# Reading a nanobody interface with V-type ATP synthase subunit F

The starting design is a 119-residue nanobody that rests all three of its binding loops, the CDRs, against V-type ATP synthase subunit F.

Target sequence: MDMYKKIGVVGDKDSVLAFKALGIDVFPVVEDEEARKTIDKLAMTGYAVIFVTEHVAKNIEETIERYTRQVLPAVILIPSNQGTLNIGKQRISDNVEKAVGVNIL

Starting nanobody: DVQLVESGGGLVQAGGSLRLSCAASGFTFSYYYMYWGRQAPGKGREWVSGINWNGDITAYASSVKGRFTISRDNAKNTLYLQMNNLKPEDTALYYCARGGDKFRGWAYWGQGTQVTVSS

Predicted complex (target, then binder):
């Protein structure tokens, strides 16, 4: 089924740009409400995994908590303080597999 | 037990309107985003529209955008799809689904409700 095949990352611009090279859809956000709306839209439009930088996530804890009650999408927090993210392709794949029970990368 | 019961389908002439309803029970409706999907005879299931838990964010397939409107009433545990300017290609069995489940966003869908659009 086609709906839950996408992976996205939501966060501050400097933290998320490197993910584009890994084939992950990138959604830089500035305001808390923008972040909340972005995450909700990705959730209902076929994203199985949404990475959220910790800097952004701390200001929208209620939204993050809501997704803990659901299997999909998997909302996974990632560090914000690495200007270029050092997360390798394998680490991202491992986190996806832990979250959804299968490797979809 | 989770139940989703669709209603409101029928036979309508092209250009006409129908409003579908989906009655939800067995879970906290306001916690979940919800979808409408459809399946035409001999074809796979197609995502039609989605709505988040408080209704402030909606999304639509390009084939229905501008004609269909998804909404929800959390006090009544009911999801709606207003379908305007219906076309013969909208003929399908329509299903609602609860988002966030391991099974591609549909936890349960009953028999669906048939929409048939004649020329």
């Amino acid at each position: 089924m086609d709906m839950y095949k996408k992976i996205g990352v939501v966060g501050d611009k400097d933290s998320v740009l490197a993910f584009k090279a890994l084939g992950i859809d990138v959604f830089p956000v500035v305001e808390d409400e923008e972040a909340r709306k972005t995450i909700d839209k990705l959730a209902m439009t076929g994203y199985a995994v949404i990475f959220v930088t910790e800097h952004v996530a701390k200001n929208i804890e209620e939204t993050i908590e809501r997704y803990t009650r659901q299997v999909l999408p998997a909302v996974i927090l990632i560090p914000s303080n690495q200007g270029t993210l050092n997360i390798g392709k394998q680490r991202i794949s491992d986190n996806v597999e832990k979250a959804v029970g299968v490797n979809i990368l | 037990d989770v139940q989703l019961v669709e209603s409101g389908g029928g036979l309508v002439q092209a250009g006409g309107s129908l409003r579908l309803s989906c009655a939800a029970s067995g879970f906290t409706f306001s916690y979940y985003y919800m979808y409408w999907g459809r399946q035409a005879p001999g074809k796979g299931r197609e995502w039609v529209s989605g709505i988040n838990w408080n209704g402030d964010i909606t999304a639509y397939a390009s084939s229905v955008k501008g004609r269909f409107t998804i909404s929800r009433d959390n006090a009544k545990n009911t999801l709606y799809l207003q379908m305007n300017n219906l076309k013969p290609e909208d003929t399908a069995l329509y299903y609602c689904a609860r988002g966030g489940d391991k099974f591609r966003g549909w936890a349960y869908w009953g028999q669906g409700t048939q929409v048939t659009v004649s020329s």

Numbering runs sequentially along each chain and follows no antibody scheme. All structures here are computed, and each verdict on binding is a prediction drawn from the modeled interface, not a measurement.

The binder's CDR2 lies along the target helix carrying Arg36, Lys37, Asp40, Lys41 and Met44. From CDR1, Tyr33 and Tyr35 reach the target's Tyr4, Ala43 and Met44. In CDR3, Gly100 forms backbone hydrogen bonds with a target loop at Val71 and Leu72. Each variant is made from, and compared with, the best design so far, called the reference.

## 1. G50E

What happens when a glycine in CDR2 becomes glutamate? Predicted affinity is far lower with G50E. The binder's Gly50 only grazes target Met44, and the variant cannot be placed on the target with confidence. A long, charged side chain may find neither room nor a partner beside that methionine.

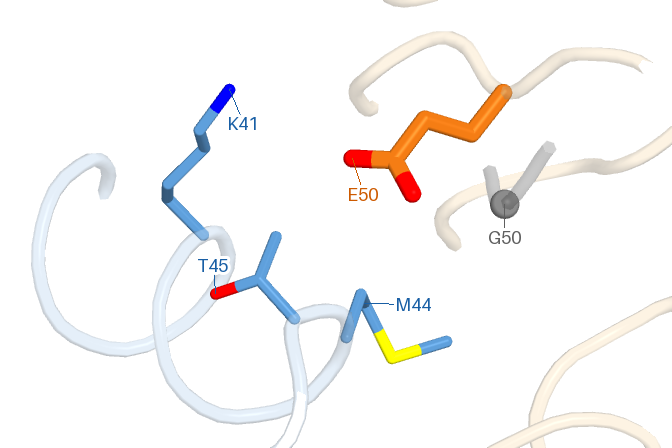
G50E near target Lys41, Met44 and Thr45, with the old side chain in gray, the new one in orange and target residues in blue. Dashes in these pictures mark polar contacts in a single prediction; the text counts only contacts that most of the models share.

## 2. I51Y

Does the next position take an aromatic ring? I51Y is predicted to impair binding severely. The binder's Ile51 makes only glancing contact with target Met44, and the tyrosine variant has no reliable pose. So faint a contact does not explain the loss; perhaps the ring disturbs the nanobody's own packing beneath CDR2.

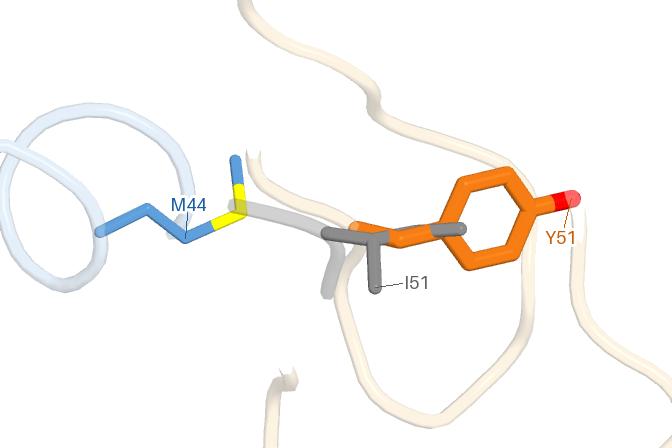
I51Y beside target Met44.

## 3. N52R

How does CDR2 respond to arginine in place of asparagine? By the model, N52R is much less likely to bind. The binder's Asn52 hydrogen-bonds to target Asp40. Arginine could in principle pair with that acid, but no convincing complex emerges, which suggests that the space suits a shorter side chain.

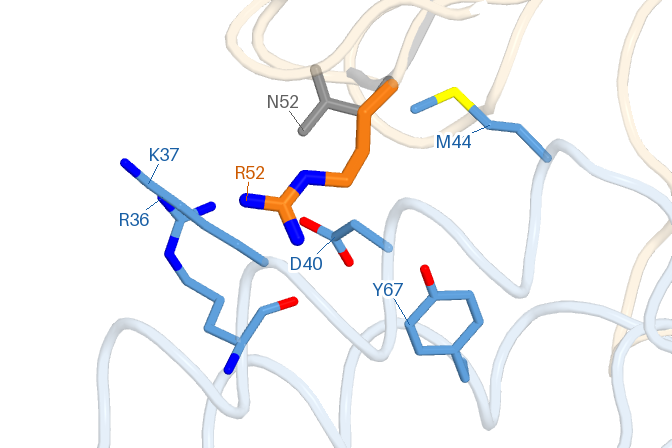
N52R laid onto the reference pose, with target Arg36, Lys37, Asp40, Met44 and Tyr67.

## 4. I57E

What about an acid farther along CDR2? Predicted affinity decreases with I57E, and the pose becomes uncertain. The binder's Ile57 lies against target Lys37, Lys41 and Met44. Although lysines end in positive charges, their stems are hydrocarbon, so this patch probably prefers a nonpolar partner.

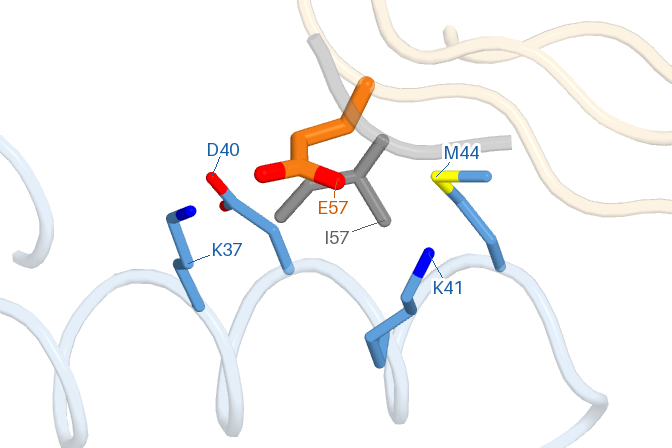
I57E among target Lys37, Asp40, Lys41 and Met44.

## 5. W53Y

Does ring size matter at binder position 53? W53Y leaves predicted affinity about the same. Tryptophan in this CDR2 position touches target Asp40, Arg66 and Tyr67, whereas tyrosine keeps only Arg66. The binder's Tyr33 also parts from target Pro73. The broader coverage apparently adds little.

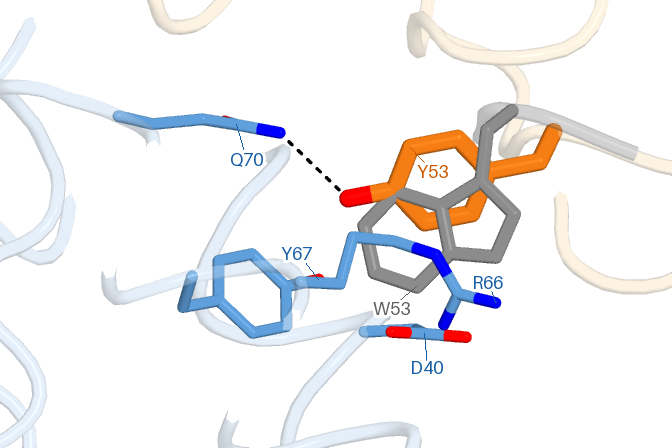
W53Y with target Asp40, Arg66, Tyr67 and Gln70.

## 6. R104E

What follows from reversing a charge in CDR3? R104E makes no appreciable difference to predicted binding. The binder's Arg104 merely brushes target Met1, Met3 and Tyr4, and glutamate finds no lasting partner. Charge seems to matter little at this edge, and the starting design remains the reference.

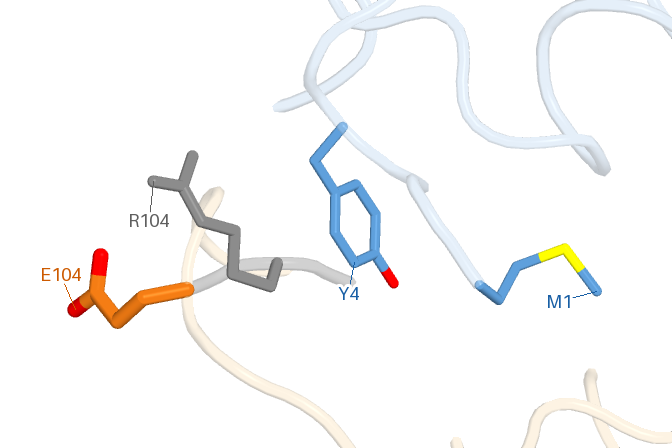
R104E near target Met1 and Tyr4.

## 7. I57V

What if binder position 57 is shortened by one carbon? I57V is predicted to improve binding, and this variant becomes the reference. Valine retains the contacts with target Lys37, Lys41 and Met44 and adds Asp40, although binder Tyr33 loses its hydrogen bond to the backbone of target Ala43. Taken with I57E, this suggests that a compact nonpolar group sits best against the helix.

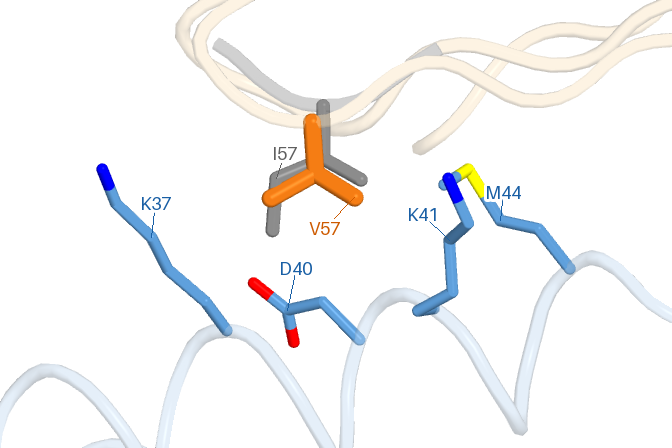
I57V against target Lys37, Asp40, Lys41 and Met44.

## 8. G99I

How does a branched side chain fare in place of a CDR3 glycine? Predicted affinity increases with G99I, which is carried forward. The binder's Gly99 has no persistent target contact, while isoleucine reaches target Gln70, Val71 and Ile104.

Elsewhere, binder Arg45 now leans on target Leu105 and hydrogen-bonds to its backbone, and binder Lys102 bonds to the backbone of target Thr68. The mutation may both fill a gap and steady CDR3.

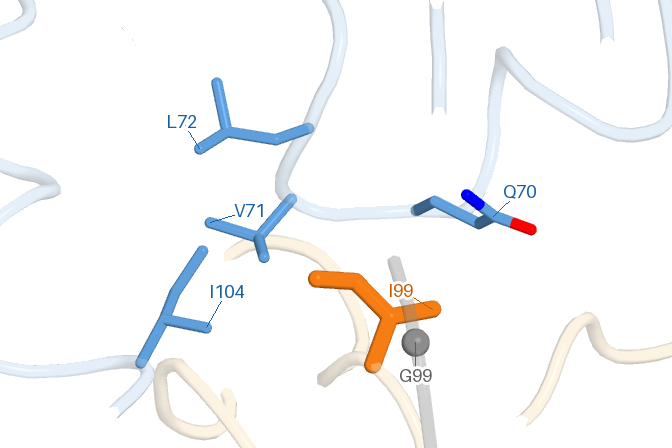
G99I with target Gln70, Val71, Leu72 and Ile104, the old binder laid onto the new pose.

## 9. I99V

Does valine behave differently there? Predicted affinity holds roughly level with I99V, so isoleucine stays. Valine keeps target Gln70 but gives up Val71 and Ile104, and binder Trp106 loses touch with target Ala99 and Asn103. The advantage over glycine may therefore owe more to a branched residue restraining the loop than to those particular contacts.

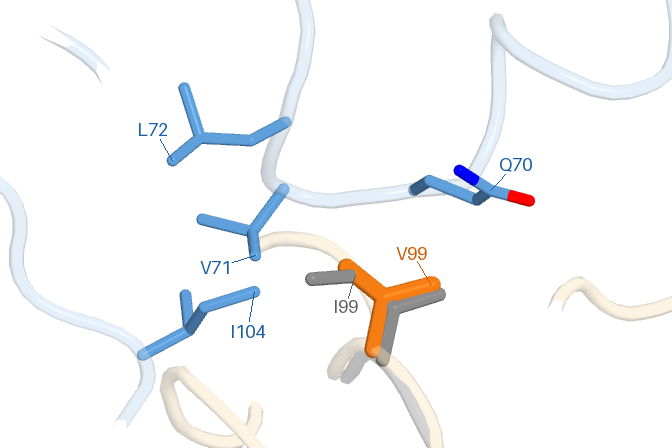
I99V with target Gln70, Val71, Leu72 and Ile104.

## 10. Y33N

What comes of trading a CDR1 ring for a small amide? Predicted affinity is much higher with Y33N, and the variant becomes the reference. Although well connected in the starting design, binder Tyr33 by this stage only rests on target Met44. Asparagine preserves that contact and adds a hydrogen bond to target Tyr67.

Its neighbors gain too: the Tyr31 backbone bonds to target Arg66, Tyr32 meets target Gln70, and Tyr35 bonds to the backbone of target Ala43. Binder Arg45 loses its hydrogen bond to target Leu105, while binder Trp47 and Trp53 lose their packing against target Met1 and Asp40, respectively. Plausibly, the smaller residue lets CDR1 as a whole settle into place.

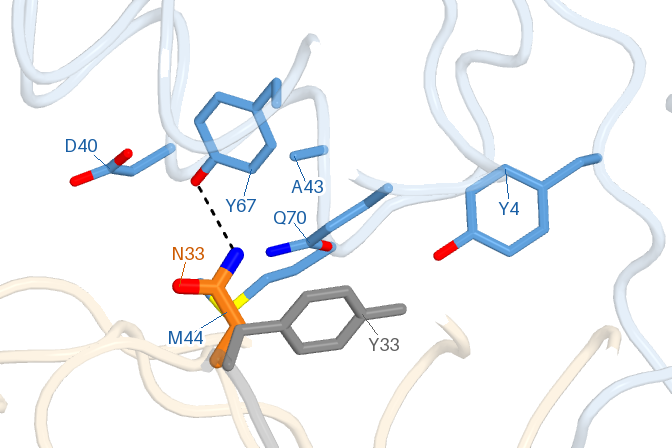
Y33N among target Tyr4, Asp40, Ala43, Met44, Tyr67 and Gln70.

## 11. Y31E

What does a negative charge do in CDR1? By the model, Y31E is about as likely to bind as the reference, and it is not kept. The backbone hydrogen bond to target Arg66 persists, and glutamate adds a salt bridge to target Arg69. Binder Trp47 and Ile99 also pick up target Met1 and Leu105, respectively. The salt bridge may do little more than repay the cost of displacing water.

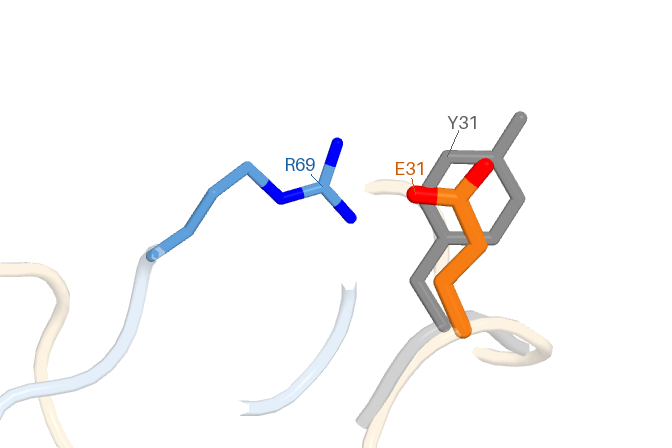
Y31E beside target Arg69.

## 12. N52K

Can lysine stand in for asparagine at binder position 52? Predicted affinity decreases sharply with N52K. In the reference, Asn52 hydrogen-bonds to target Asp40 and nestles against both Asp40 and Met44; with lysine, no dependable pose is found. Both long, positive side chains thus fare badly, suggesting that fit outweighs charge pairing here.

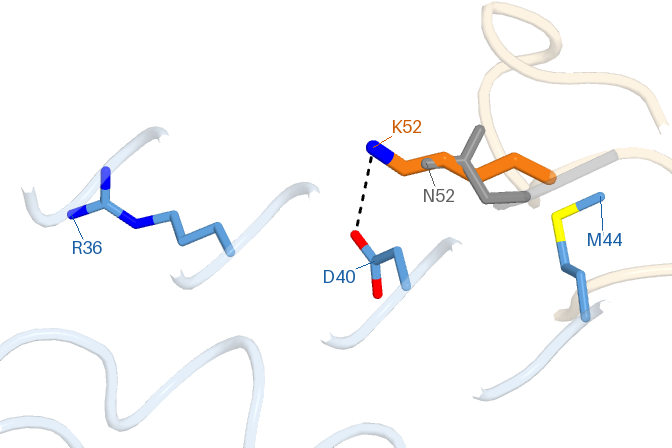
N52K with target Arg36, Asp40 and Met44.

## 13. K102Q

Does binder position 102, in CDR3, need its charge? K102Q has little effect on predicted affinity, and lysine stays. Glutamine keeps the backbone pairing with target Arg69 and still lies against Arg69 and Gln70. It loses target Val71 and trades a hydrogen bond to the Thr68 backbone for one to the Gln70 backbone. A neutral polar residue seems to serve equally well.

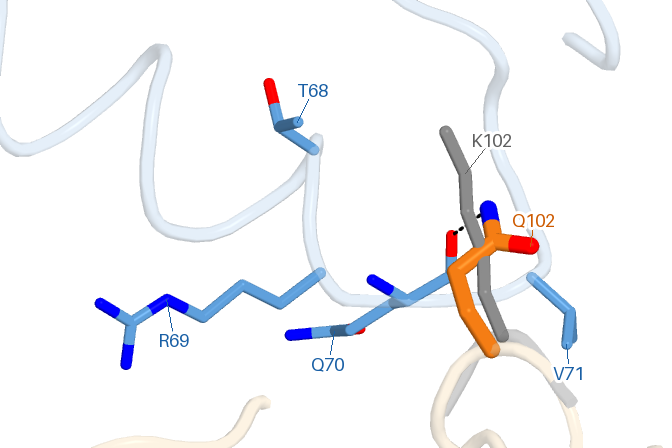
K102Q along target Thr68, Arg69, Gln70 and Val71.

## 14. Y35W

How does a larger ring do at binder position 35? Y35W is predicted to impair binding. Tyrosine hydrogen-bonds to the backbone of target Ala43 and touches Met44 and Leu105. Tryptophan instead meets target Met3 and Tyr4 and bonds to the Met44 backbone.

Binder Ile99 and Trp109 gain contacts with target Met44 and Met1, respectively, but the binder's framework residues Arg45 and Tyr95 both release target Leu105. Losing that hold on the target's last residue may account for the decline.

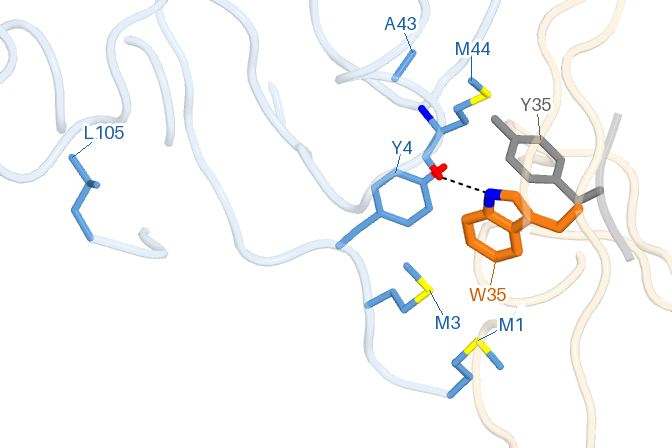
Y35W with target Met1, Met3, Tyr4, Ala43, Met44 and Leu105.

## 15. W106Y

And a smaller ring in CDR3? Predicted affinity is essentially unchanged by W106Y, so the reference stands. Either ring covers target Val71 and Ile104. Binder Trp47 gains target Met1, while binder Arg45 and Tyr95 again let go of target Leu105. Those framework contacts alone are therefore unlikely to explain the Y35W result.

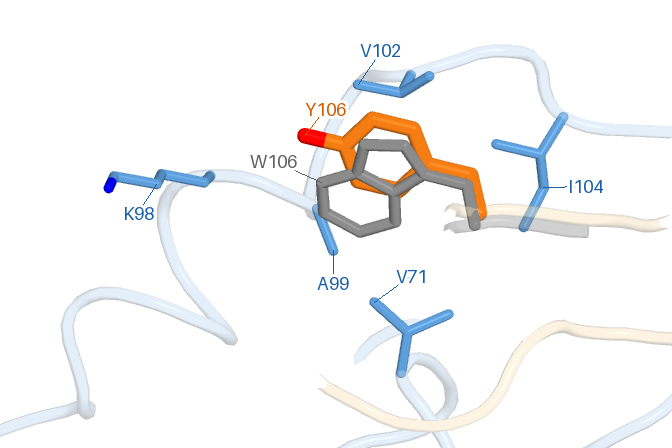
W106Y with target Val71, Lys98, Ala99, Val102 and Ile104.

## 16. G105E

What happens when glutamate replaces the binder's Gly105? G105E is predicted to bind about as well as the reference, and it is not adopted. Both residues only skim target Val71, though binder Ile99 gains a contact with target Leu105. This CDR3 position probably leaves its side chain facing water.

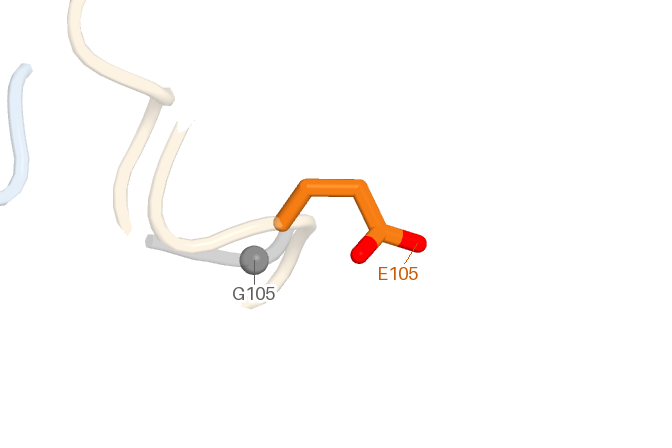
G105E, with no target residue close enough to be drawn.

## The resulting design

The best design overall is I57V+G99I+Y33N. Its predicted affinity is far higher than that of the starting design, and its interface is modeled with confidence.

Final nanobody: DVQLVESGGGLVQAGGSLRLSCAASGFTFSYYNMYWGRQAPGKGREWVSGINWNGDVTAYASSVKGRFTISRDNAKNTLYLQMNNLKPEDTALYYCARIGDKFRGWAYWGQGTQVTVSS

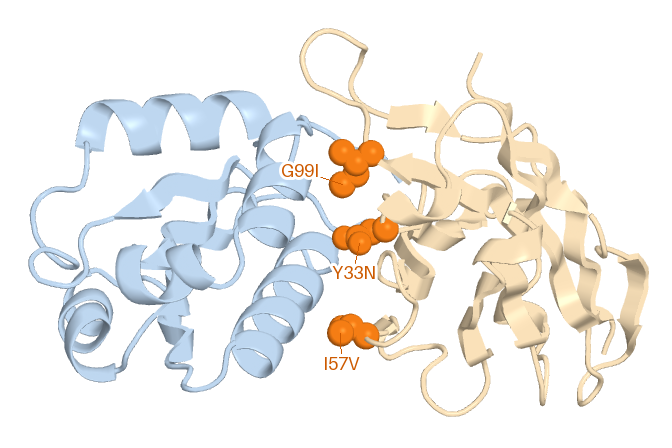
The whole final complex, with the target in pale blue, the binder in pale orange and the side chains that differ from the start as orange spheres.

## What does this target want from a binder?

Along the target helix bearing Asp40 and Met44, the predictions favor compact binder side chains: asparagine at 52 to bond with Asp40, valine at 57 against the lysines and methionine, and asparagine at 33 to touch Met44 while bonding to target Tyr67. At binder position 35 they prefer tyrosine, which reaches the backbone of target Ala43.

Around the target's Gln70–Leu72 loop and Ile104, they favor a branched nonpolar residue at binder position 99, alongside backbone hydrogen bonds from binder Gly100 and Lys102. Either tryptophan or tyrosine serves at binder positions 53 and 106, and the charge changes tried at 31, 102, 104 and 105 make little difference.

The predictions argue against long, positive residues at binder position 52, glutamate at 50 or 57, tyrosine at 51 and tryptophan at 35. On this surface, they reward a side chain that fits its space more than one that merely opposes a nearby charge.